Engineer: The target is a cysteine-rich protein from Caudoviricetes.

Target sequence: MAKQRLVKCPYCGQMIDRDCEFDWNKIGNRYWHDECYTKSQEEKEKNKDKLKKQREAVMKMAGKYLGVYIDYQKVALNMGQLIQAGVTYEQMAKSLKYWYEVKHNDPSRSNGGIWIVKSIYIEAENYFKRLEEIRTVQSEEQVNTDITDEHRVFVRPRDVNIYRKKPRFNLE

Starting binder sequence: SLEEEFMQMIIMLVFDFLYELGDDNYEFFENPEIKEAIQEAIKKFMEADNEEDAEEVIEELIEKIMKVIKEKRRR

The two are predicted to dock like this:
């Protein structure tokens, strides 16, 4: 009894002719190209490891910024709520850096969590995008200036570092 | 402090465990049995005298969490 049995591979979406092809297997209740199944499992493991590292990074950042005010279980709950609302772990990390390092907000007002990320994650992302664009333009302008002007407008190494945008702590 | 490092470590272990089990498991952080299990695990982890006892604390915590999850699913 010859039957043409076409099944759809879950990974690539292409049909498998079970009678004519050899590079397939049934795993569970589904049929997969062998290579597609291997790729699917590899991608699953890579994504799992990536997400784990991202979650750990967000929690470490929350601990850094909230300090003694942190409620670790509340932060974990907020992270889950934020994921469900469509906020990625990368966006959470950027938002925390923005809120506490750029905007200098008081961690004692956090109520122990990171729910504020829900209100500001778009603003935070836009800030860092603009900052990268400004750095790229400044780097190109600095190179052009060095080429056309032999006079070196040089600043001390201290002026060049992480405080280029924030030279305010010695202002009185 | 050392206690804060242990607390952060334990919470991250539970978070990773819950999220690897499935979507929408974040609500278990409000579950009183899980809150109590985490607090007990932190206390035992601080009192552990060696690595083997500390590892046993983590294994016991995970088993308690699985029991809570299975009871919610019973069902």
């Amino acid at each position: 009894m010859a039957k043409q049995r076409l099944v759809k591979c879950p990974y690539c979406g292409q049909m498998i002719d079970r009678d004519c092809e050899f590079d397939w297997n049934k795993i569970g209740n589904r049929y997969w190209h062998d290579e597609c199944y291997t790729k699917s499992q590899e991608e699953k493991e890579k994504n799992k490891d990536k997400l784990k590292k991202q979650r750990e990074a967000v929690m470490k950042m929350a601990g850094k910024y909230l300090g003694v005010y942190i409620d670790y279980q509340k932060v974990a709950l907020n992270m889950g709520q934020l994921i469900q609302a469509g906020v990625t772990y990368e966006q959470m990390a950027k938002s925390l850096k923005y809120w506490y390092e750029v905007k200098h907000n008081d961690p004692s007002r956090s109520n122990g969590g990171i729910w504020i990320v829900k209100s500001i994650y778009i603003e935070a992302e836009n800030y860092f995008k603009r900052l990268e664009e400004i750095r790229t333009v400044q780097s190109e302008e600095q190179v052009n200036t060095d080429i056309t002007d032999e006079h070196r407008v040089f600043v001390r190494p201290r002026d060049v570092n992480i405080y280029r945008k924030k030279p305010r702590f010695n202002l009185e | 402090s050392l206690e804060e490092e242990f607390m952060q470590m334990i919470i991250m272990l539970v978070f990773d465990f819950l999220y690897e089990l499935g979507d929408d498991n974040y609500e278990f952080f409000e579950n009183p049995e899980i809150k109590e299990a985490i607090q007990e695990a932190i206390k035992k982890f601080m009192e552990a005298d060696n690595e083997e006892d500390a590892e046993e604390v983590i294994e016991e915590l995970i088993e308690k969490i699985m029991k809570v999850i299975k009871e919610k699913r019973r069902r």

Analyst: All the structures and binding effects here are computed predictions, not laboratory measurements.

Engineer: In the first round, is the binder's Tyr19Val variant predicted to bind worse than the starting design?

Analyst: No, it is predicted to bind better and becomes the baseline. On the binder's first helix, valine lies against target Arg55 as tyrosine did, and nearby binder Phe15 now reaches target Gly80. Shedding the bulky ring may let the helix settle more snugly.

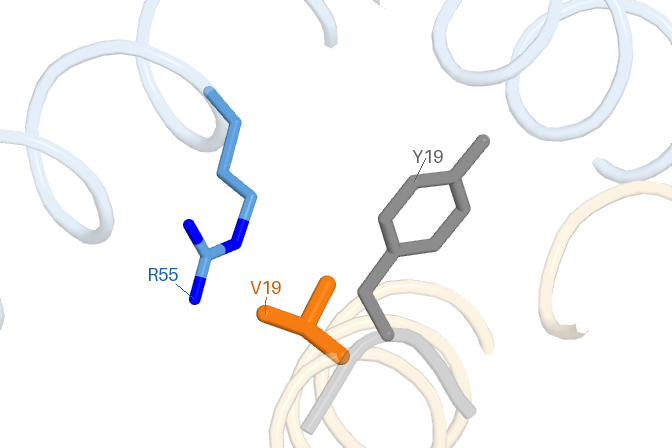
Tyr19Val beside target Arg55, with the old binder laid onto the new pose, the old side chain gray, the new one orange and target residues blue. Throughout, dashed lines are the polar contacts of just the one model drawn; the text counts only contacts that most of the models share.

Engineer: Give me a call on Met12Lys, Glu30Arg and Ile34Thr together: keep, cut or indifferent?

Analyst: Cut; predicted binding worsens sharply, with no reliable pose. In the baseline, binder Met12 rests on target Arg55, Glu56 and Met59, binder Glu30 touches target Leu77, and binder Ile34 has no steady contact. A charge in methionine's greasy niche could be costly, but the three replacements can't be separated.

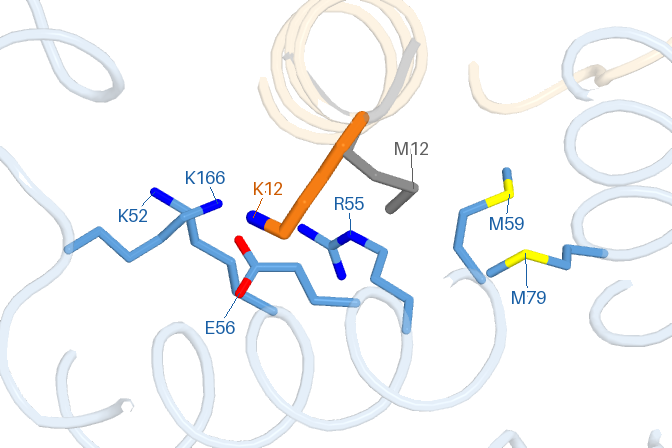
Met12Lys laid onto the earlier pose, near target Arg55, Glu56 and Met59.

Engineer: Would swapping the baseline for the Met12Trp variant improve our hit?

Analyst: No, it's a large predicted setback. The methionine's fit against target Arg55, Glu56 and Met59 gives way to no dependable binding arrangement. A rigid double ring is probably too big for a space that suits a slender, flexible chain.

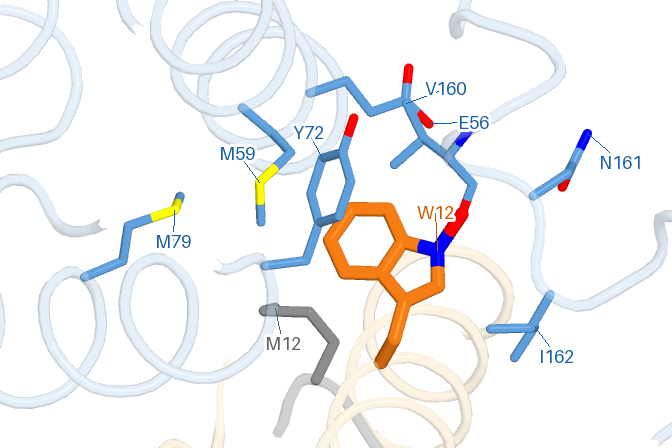
Met12Trp with target residues including Glu56, Met59, Tyr72 and Met79.

Engineer: Does combining Glu4Arg, Gln8Met and Tyr26Trp improve binding, or is it a liability?

Analyst: It improves predicted binding, and all three join the baseline. Binder Glu4 only grazed target Tyr72, whereas arginine lies against it and hydrogen-bonds to both it and the target's Gly63 backbone. Binder Met8 retains glutamine's contacts with target Met59 and Tyr72 and adds Lys60. On the second helix, binder Trp26 stays against target Gly80 and Gln84, and its ring NH can supply the new hydrogen bond to the Gly80 backbone. Any of these could contribute.

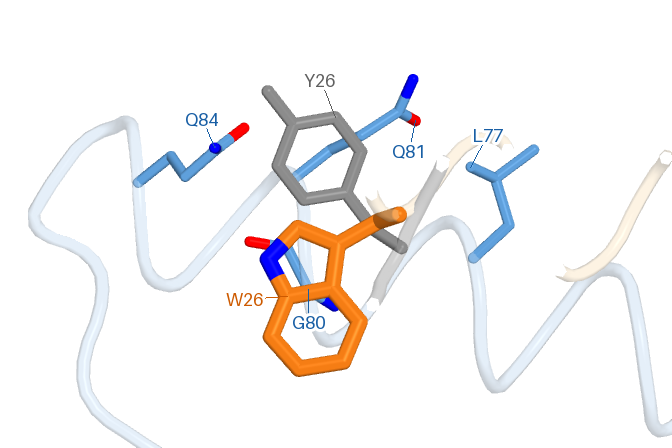
Tyr26Trp with target Leu77, Gly80, Gln81 and Gln84.

Engineer: Is the Asp16Asn variant a worse binder than the baseline?

Analyst: No, it is predicted to be equivalent, so aspartate stays. Binder Asp16 forms a salt bridge with target Arg55 but sits near the negative Glu56. Neutral asparagine hydrogen-bonds to both and still touches target Lys52. The lost attraction and the relieved repulsion may cancel.

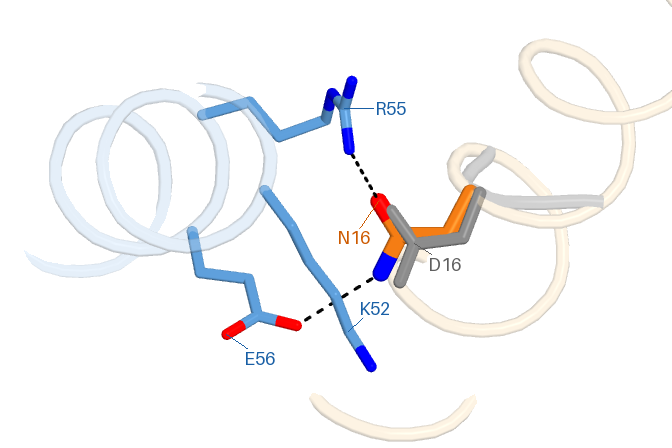
Asp16Asn with target Lys52, Arg55 and Glu56.

Engineer: What's your call on Glu30Phe: keep, cut or indifferent?

Analyst: Cut; modelled binding falls steeply. Phenylalanine touches target Leu77 as glutamate did, which looks like a good hydrophobic match, but the pose shifts. Binder Met12 picks up target Met79, while hydrogen bonds vanish between binder Asp24 and target Gln84, binder Trp26 and target Gly80, and binder Phe29 and target Gln73. The ring may pry the second helix out of place.

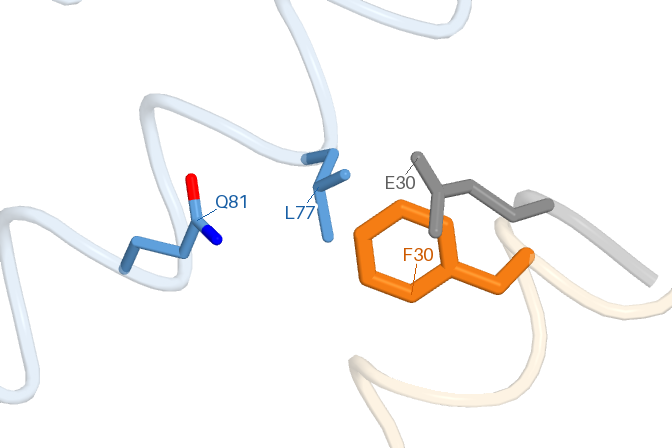
Glu30Phe near target Leu77 and Gln81, with the old binder laid onto the new pose.

Engineer: Would a variant with Met8Asp, Ile11Ser, Glu20Lys and Glu27Leu improve our hit?

Analyst: No, the prediction is a major setback, without a credible pose. In the baseline, binder Met8 covers target Met59, Lys60 and Tyr72, and binder Ile11 meets target Tyr72 and Gln73. The two binder glutamates merely brush target Lys48 and Leu77. I suspect the short, polar replacements at 8 and 11, which remove hydrophobic cover from Tyr72, though neither is tried alone.

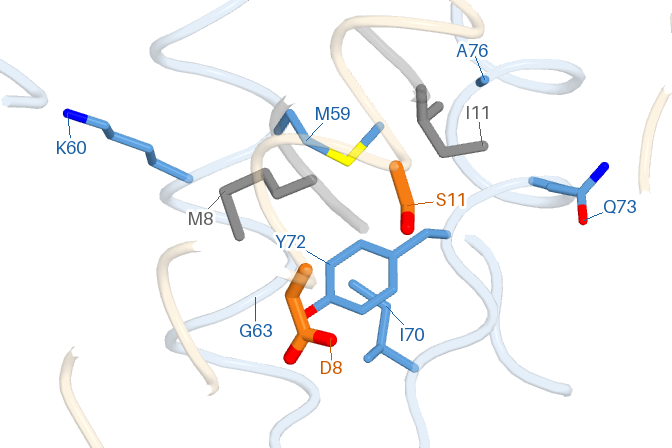
Met8Asp and Ile11Ser laid onto the earlier pose, near target Met59, Lys60, Tyr72 and Gln73.

Engineer: Does Met12Leu help binding, or is it a liability?

Analyst: Neither; it's neutral in the prediction, and methionine stays. Leucine touches the same target residues, Arg55, Glu56 and Met59, while a shift in pose takes binder Asp16 away from target Glu56. Set beside the tryptophan result, this suggests the position needs a medium-sized hydrophobic side chain.

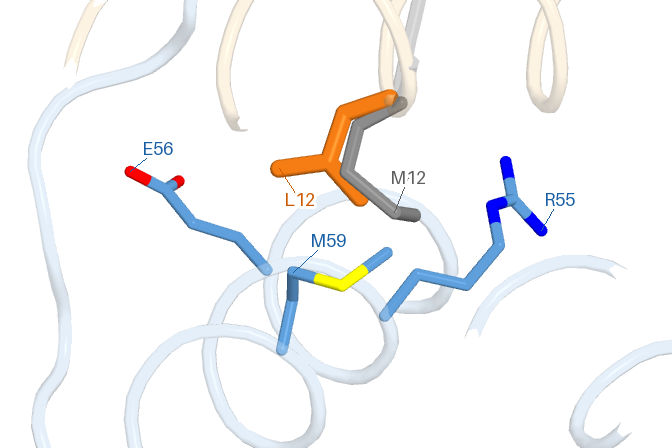
Met12Leu with target Arg55, Glu56 and Met59, the old binder laid onto the new pose.

Engineer: Is a variant carrying Phe15Tyr, Glu20Asp, Phe28Leu and Lys35Ser worse than the baseline?

Analyst: No, it is expected to bind better, and all four carry forward. Binder Tyr15 keeps phenylalanine's contacts with target Arg55, Ala76, Met79 and Gly80, and its added hydroxyl allows hydrogen bonds to target Tyr89 and the Gly80 backbone. On the third helix, binder Ser35 hydrogen-bonds to target Gln73, which lysine only leaned on. Binder Asp20 and Leu28 have no steady contacts, and binder Asp24 now touches target Gln84 without its hydrogen bond. The new bonds plausibly explain the gain, but no single replacement can claim it.

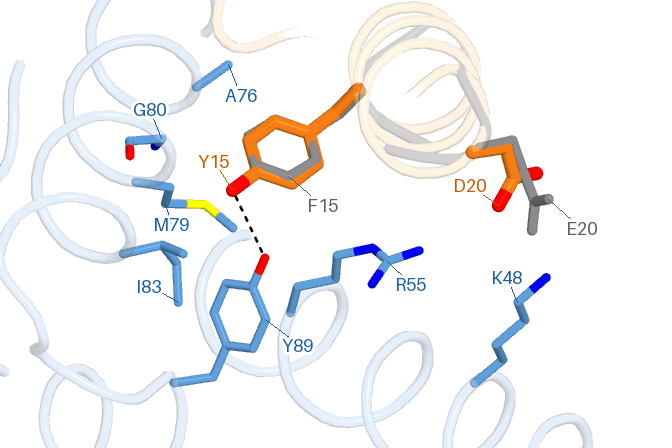
Phe15Tyr and Glu20Asp with target residues including Lys48, Arg55, Gly80 and Tyr89.

Engineer: Keep, cut or indifferent on Met8Glu, Trp26Pro and Ser35Lys?

Analyst: Cut; computed binding is far worse, and no trustworthy pose emerges. Glutamate puts a charge where binder Met8 covered target Met59 and Tyr72. Proline removes the ring bonded to target Gly80 and may distort the binder's second helix. Lysine replaces the serine bonded to target Gln73, but earlier baselines tolerated it, so the other two are likelier causes.

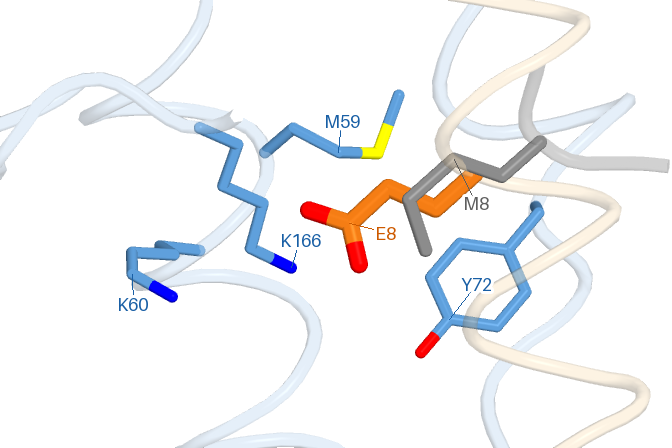
Met8Glu with target Met59, Lys60, Tyr72 and Lys166.

Engineer: Would switching to Glu27Gly, Glu36Arg and Lys44Leu improve our hit?

Analyst: No, it's predicted to be a lateral change, so the baseline holds. Binder position 27 only skims target Leu77 either way, and positions 36 and 44 have no steady target contact before or after. Binder Arg4 loses its hydrogen bond to target Tyr72 at no evident cost.

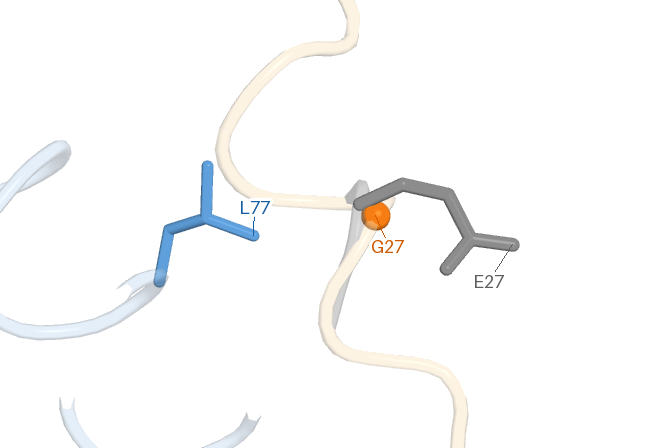
Glu27Gly beside target Leu77.

Engineer: Do Met12Leu, Asp16Asn and Glu59Asp together improve binding, or are they a liability?

Analyst: Neither; modelled binding is level, and we keep the baseline. The pose shifts, with binder Leu12 holding target Arg55 and Glu56 but losing Met59. Binder Asn16 trades the salt bridge to target Arg55 for a hydrogen bond, and binder Asp59 just grazes target Arg168. Binder Leu13 gains target Phe169, and binder Trp26 gains target Leu77 and Gln81. Those gains may offset the separation of binder Arg4 from target Tyr72 and binder Asp24 from target Gln84.

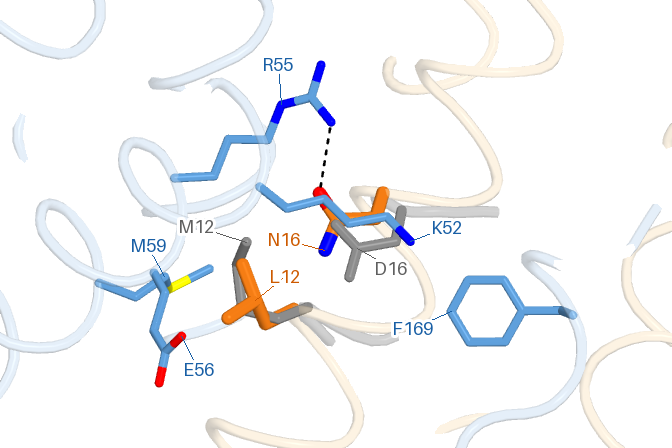
Met12Leu and Asp16Asn near target Arg55, Glu56, Met59 and Phe169, with the old binder laid onto the new pose.

Engineer: Does the Ile42His variant bind worse than the baseline?

Analyst: No, the two are equivalent in the prediction, and isoleucine stays. Neither side chain at this third-helix position makes steady contact with the target, which probably explains the indifference.

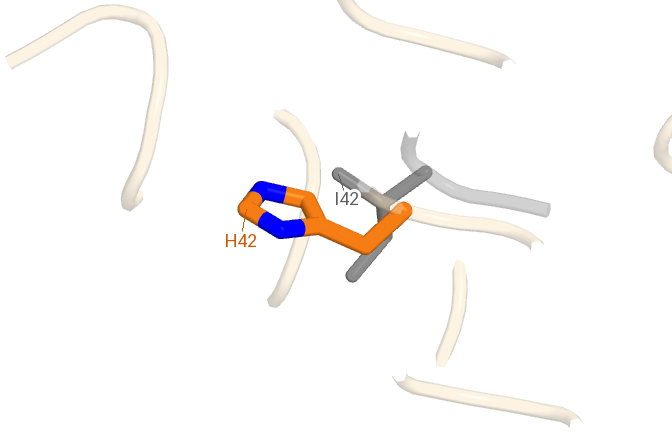
Ile42His, with no target residue close enough to draw.

Engineer: Give me a call on Met9Gln, Asp16Asn and Glu27Gly: keep, cut or indifferent?

Analyst: Indifferent; predicted binding is flat, so nothing carries forward. Binder position 9 stays off the interface and 27 stays marginal. Binder Asn16 again exchanges the salt bridge for hydrogen bonds to target Arg55 and Glu56. Binder Arg4 and Asp24 lose target Tyr72 and Gln84, respectively, suggesting those contacts are dispensable.

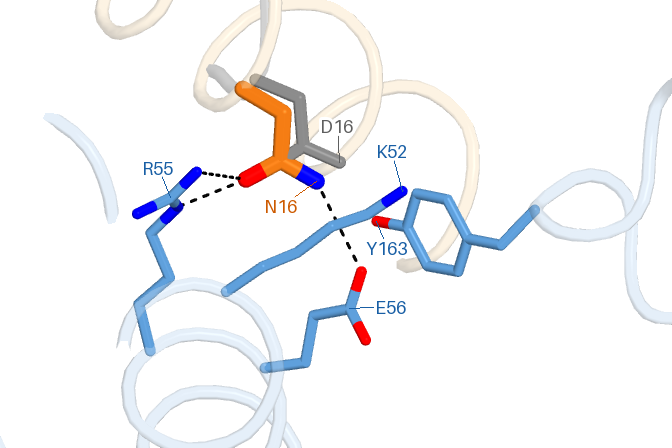
Asp16Asn near target Lys52, Arg55 and Glu56, with the old binder laid onto the new pose.

Engineer: Would adopting Glu30His, Ser35Asn and Ile38Val improve our hit?

Analyst: No, a severe setback is predicted. Binder His30 still touches target Leu77 and binder Asn35 still hydrogen-bonds to target Gln73, but the shorter Val38 hardly reaches that glutamine. The pose moves, costing binder Phe29 its backbone bond to target Gln73 and binder Tyr15 its packing against target Tyr89. A ring at 30 echoes Glu30Phe, though the other replacements may share the blame.

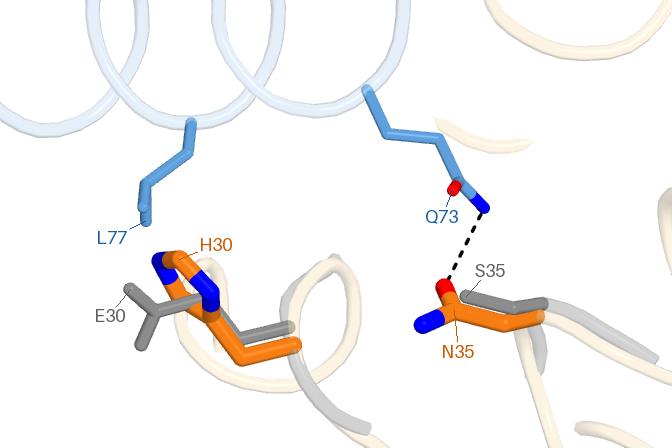
Glu30His and Ser35Asn with target Gln73 and Leu77.

Engineer: Which design comes out best overall?

Analyst: The baseline from round nine, predicted to bind far better than the start and with a confidently modelled interface. It carries Glu4Arg, Gln8Met, Phe15Tyr, Tyr19Val, Glu20Asp, Tyr26Trp, Phe28Leu and Lys35Ser.

Final binder sequence: SLEREFMMMIIMLVYDFLVDLGDDNWELFENPEISEAIQEAIKKFMEADNEEDAEEVIEELIEKIMKVIKEKRRR

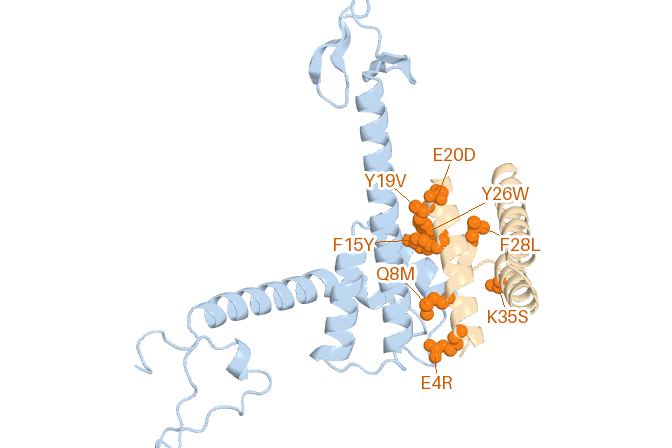
The final complex, with the target pale blue, the binder pale orange and side chains that differ from the start as orange spheres.

Engineer: So what does this target want from a binder?

Analyst: The predictions favor a hydrophobic first-helix face, with binder Met7, Met8 and Ile11 around target Tyr72, and methionine or leucine at 12 by target Met59. Beside target Arg55, they prefer valine to tyrosine at binder position 19 and accept aspartate or asparagine at 16.

They also favor aromatics that can hydrogen-bond, binder Tyr15 and Trp26, at the target's Gly80 backbone, with binder Phe29, Ser35 and Ile38 around target Gln73. Tyr15, Trp26, Ser35 and Met8 all arrive in groups, so their individual worth is uncertain.

The clearest things to avoid are tryptophan at binder position 12 and phenylalanine at 30, where every variant that drops glutamate fares much worse. Grouped replacements also caution against an acid at 8, serine at 11, lysine at 12 and proline at 26. Changes at peripheral binder positions such as 9, 36, 42 and 44 appear to matter little for predicted binding.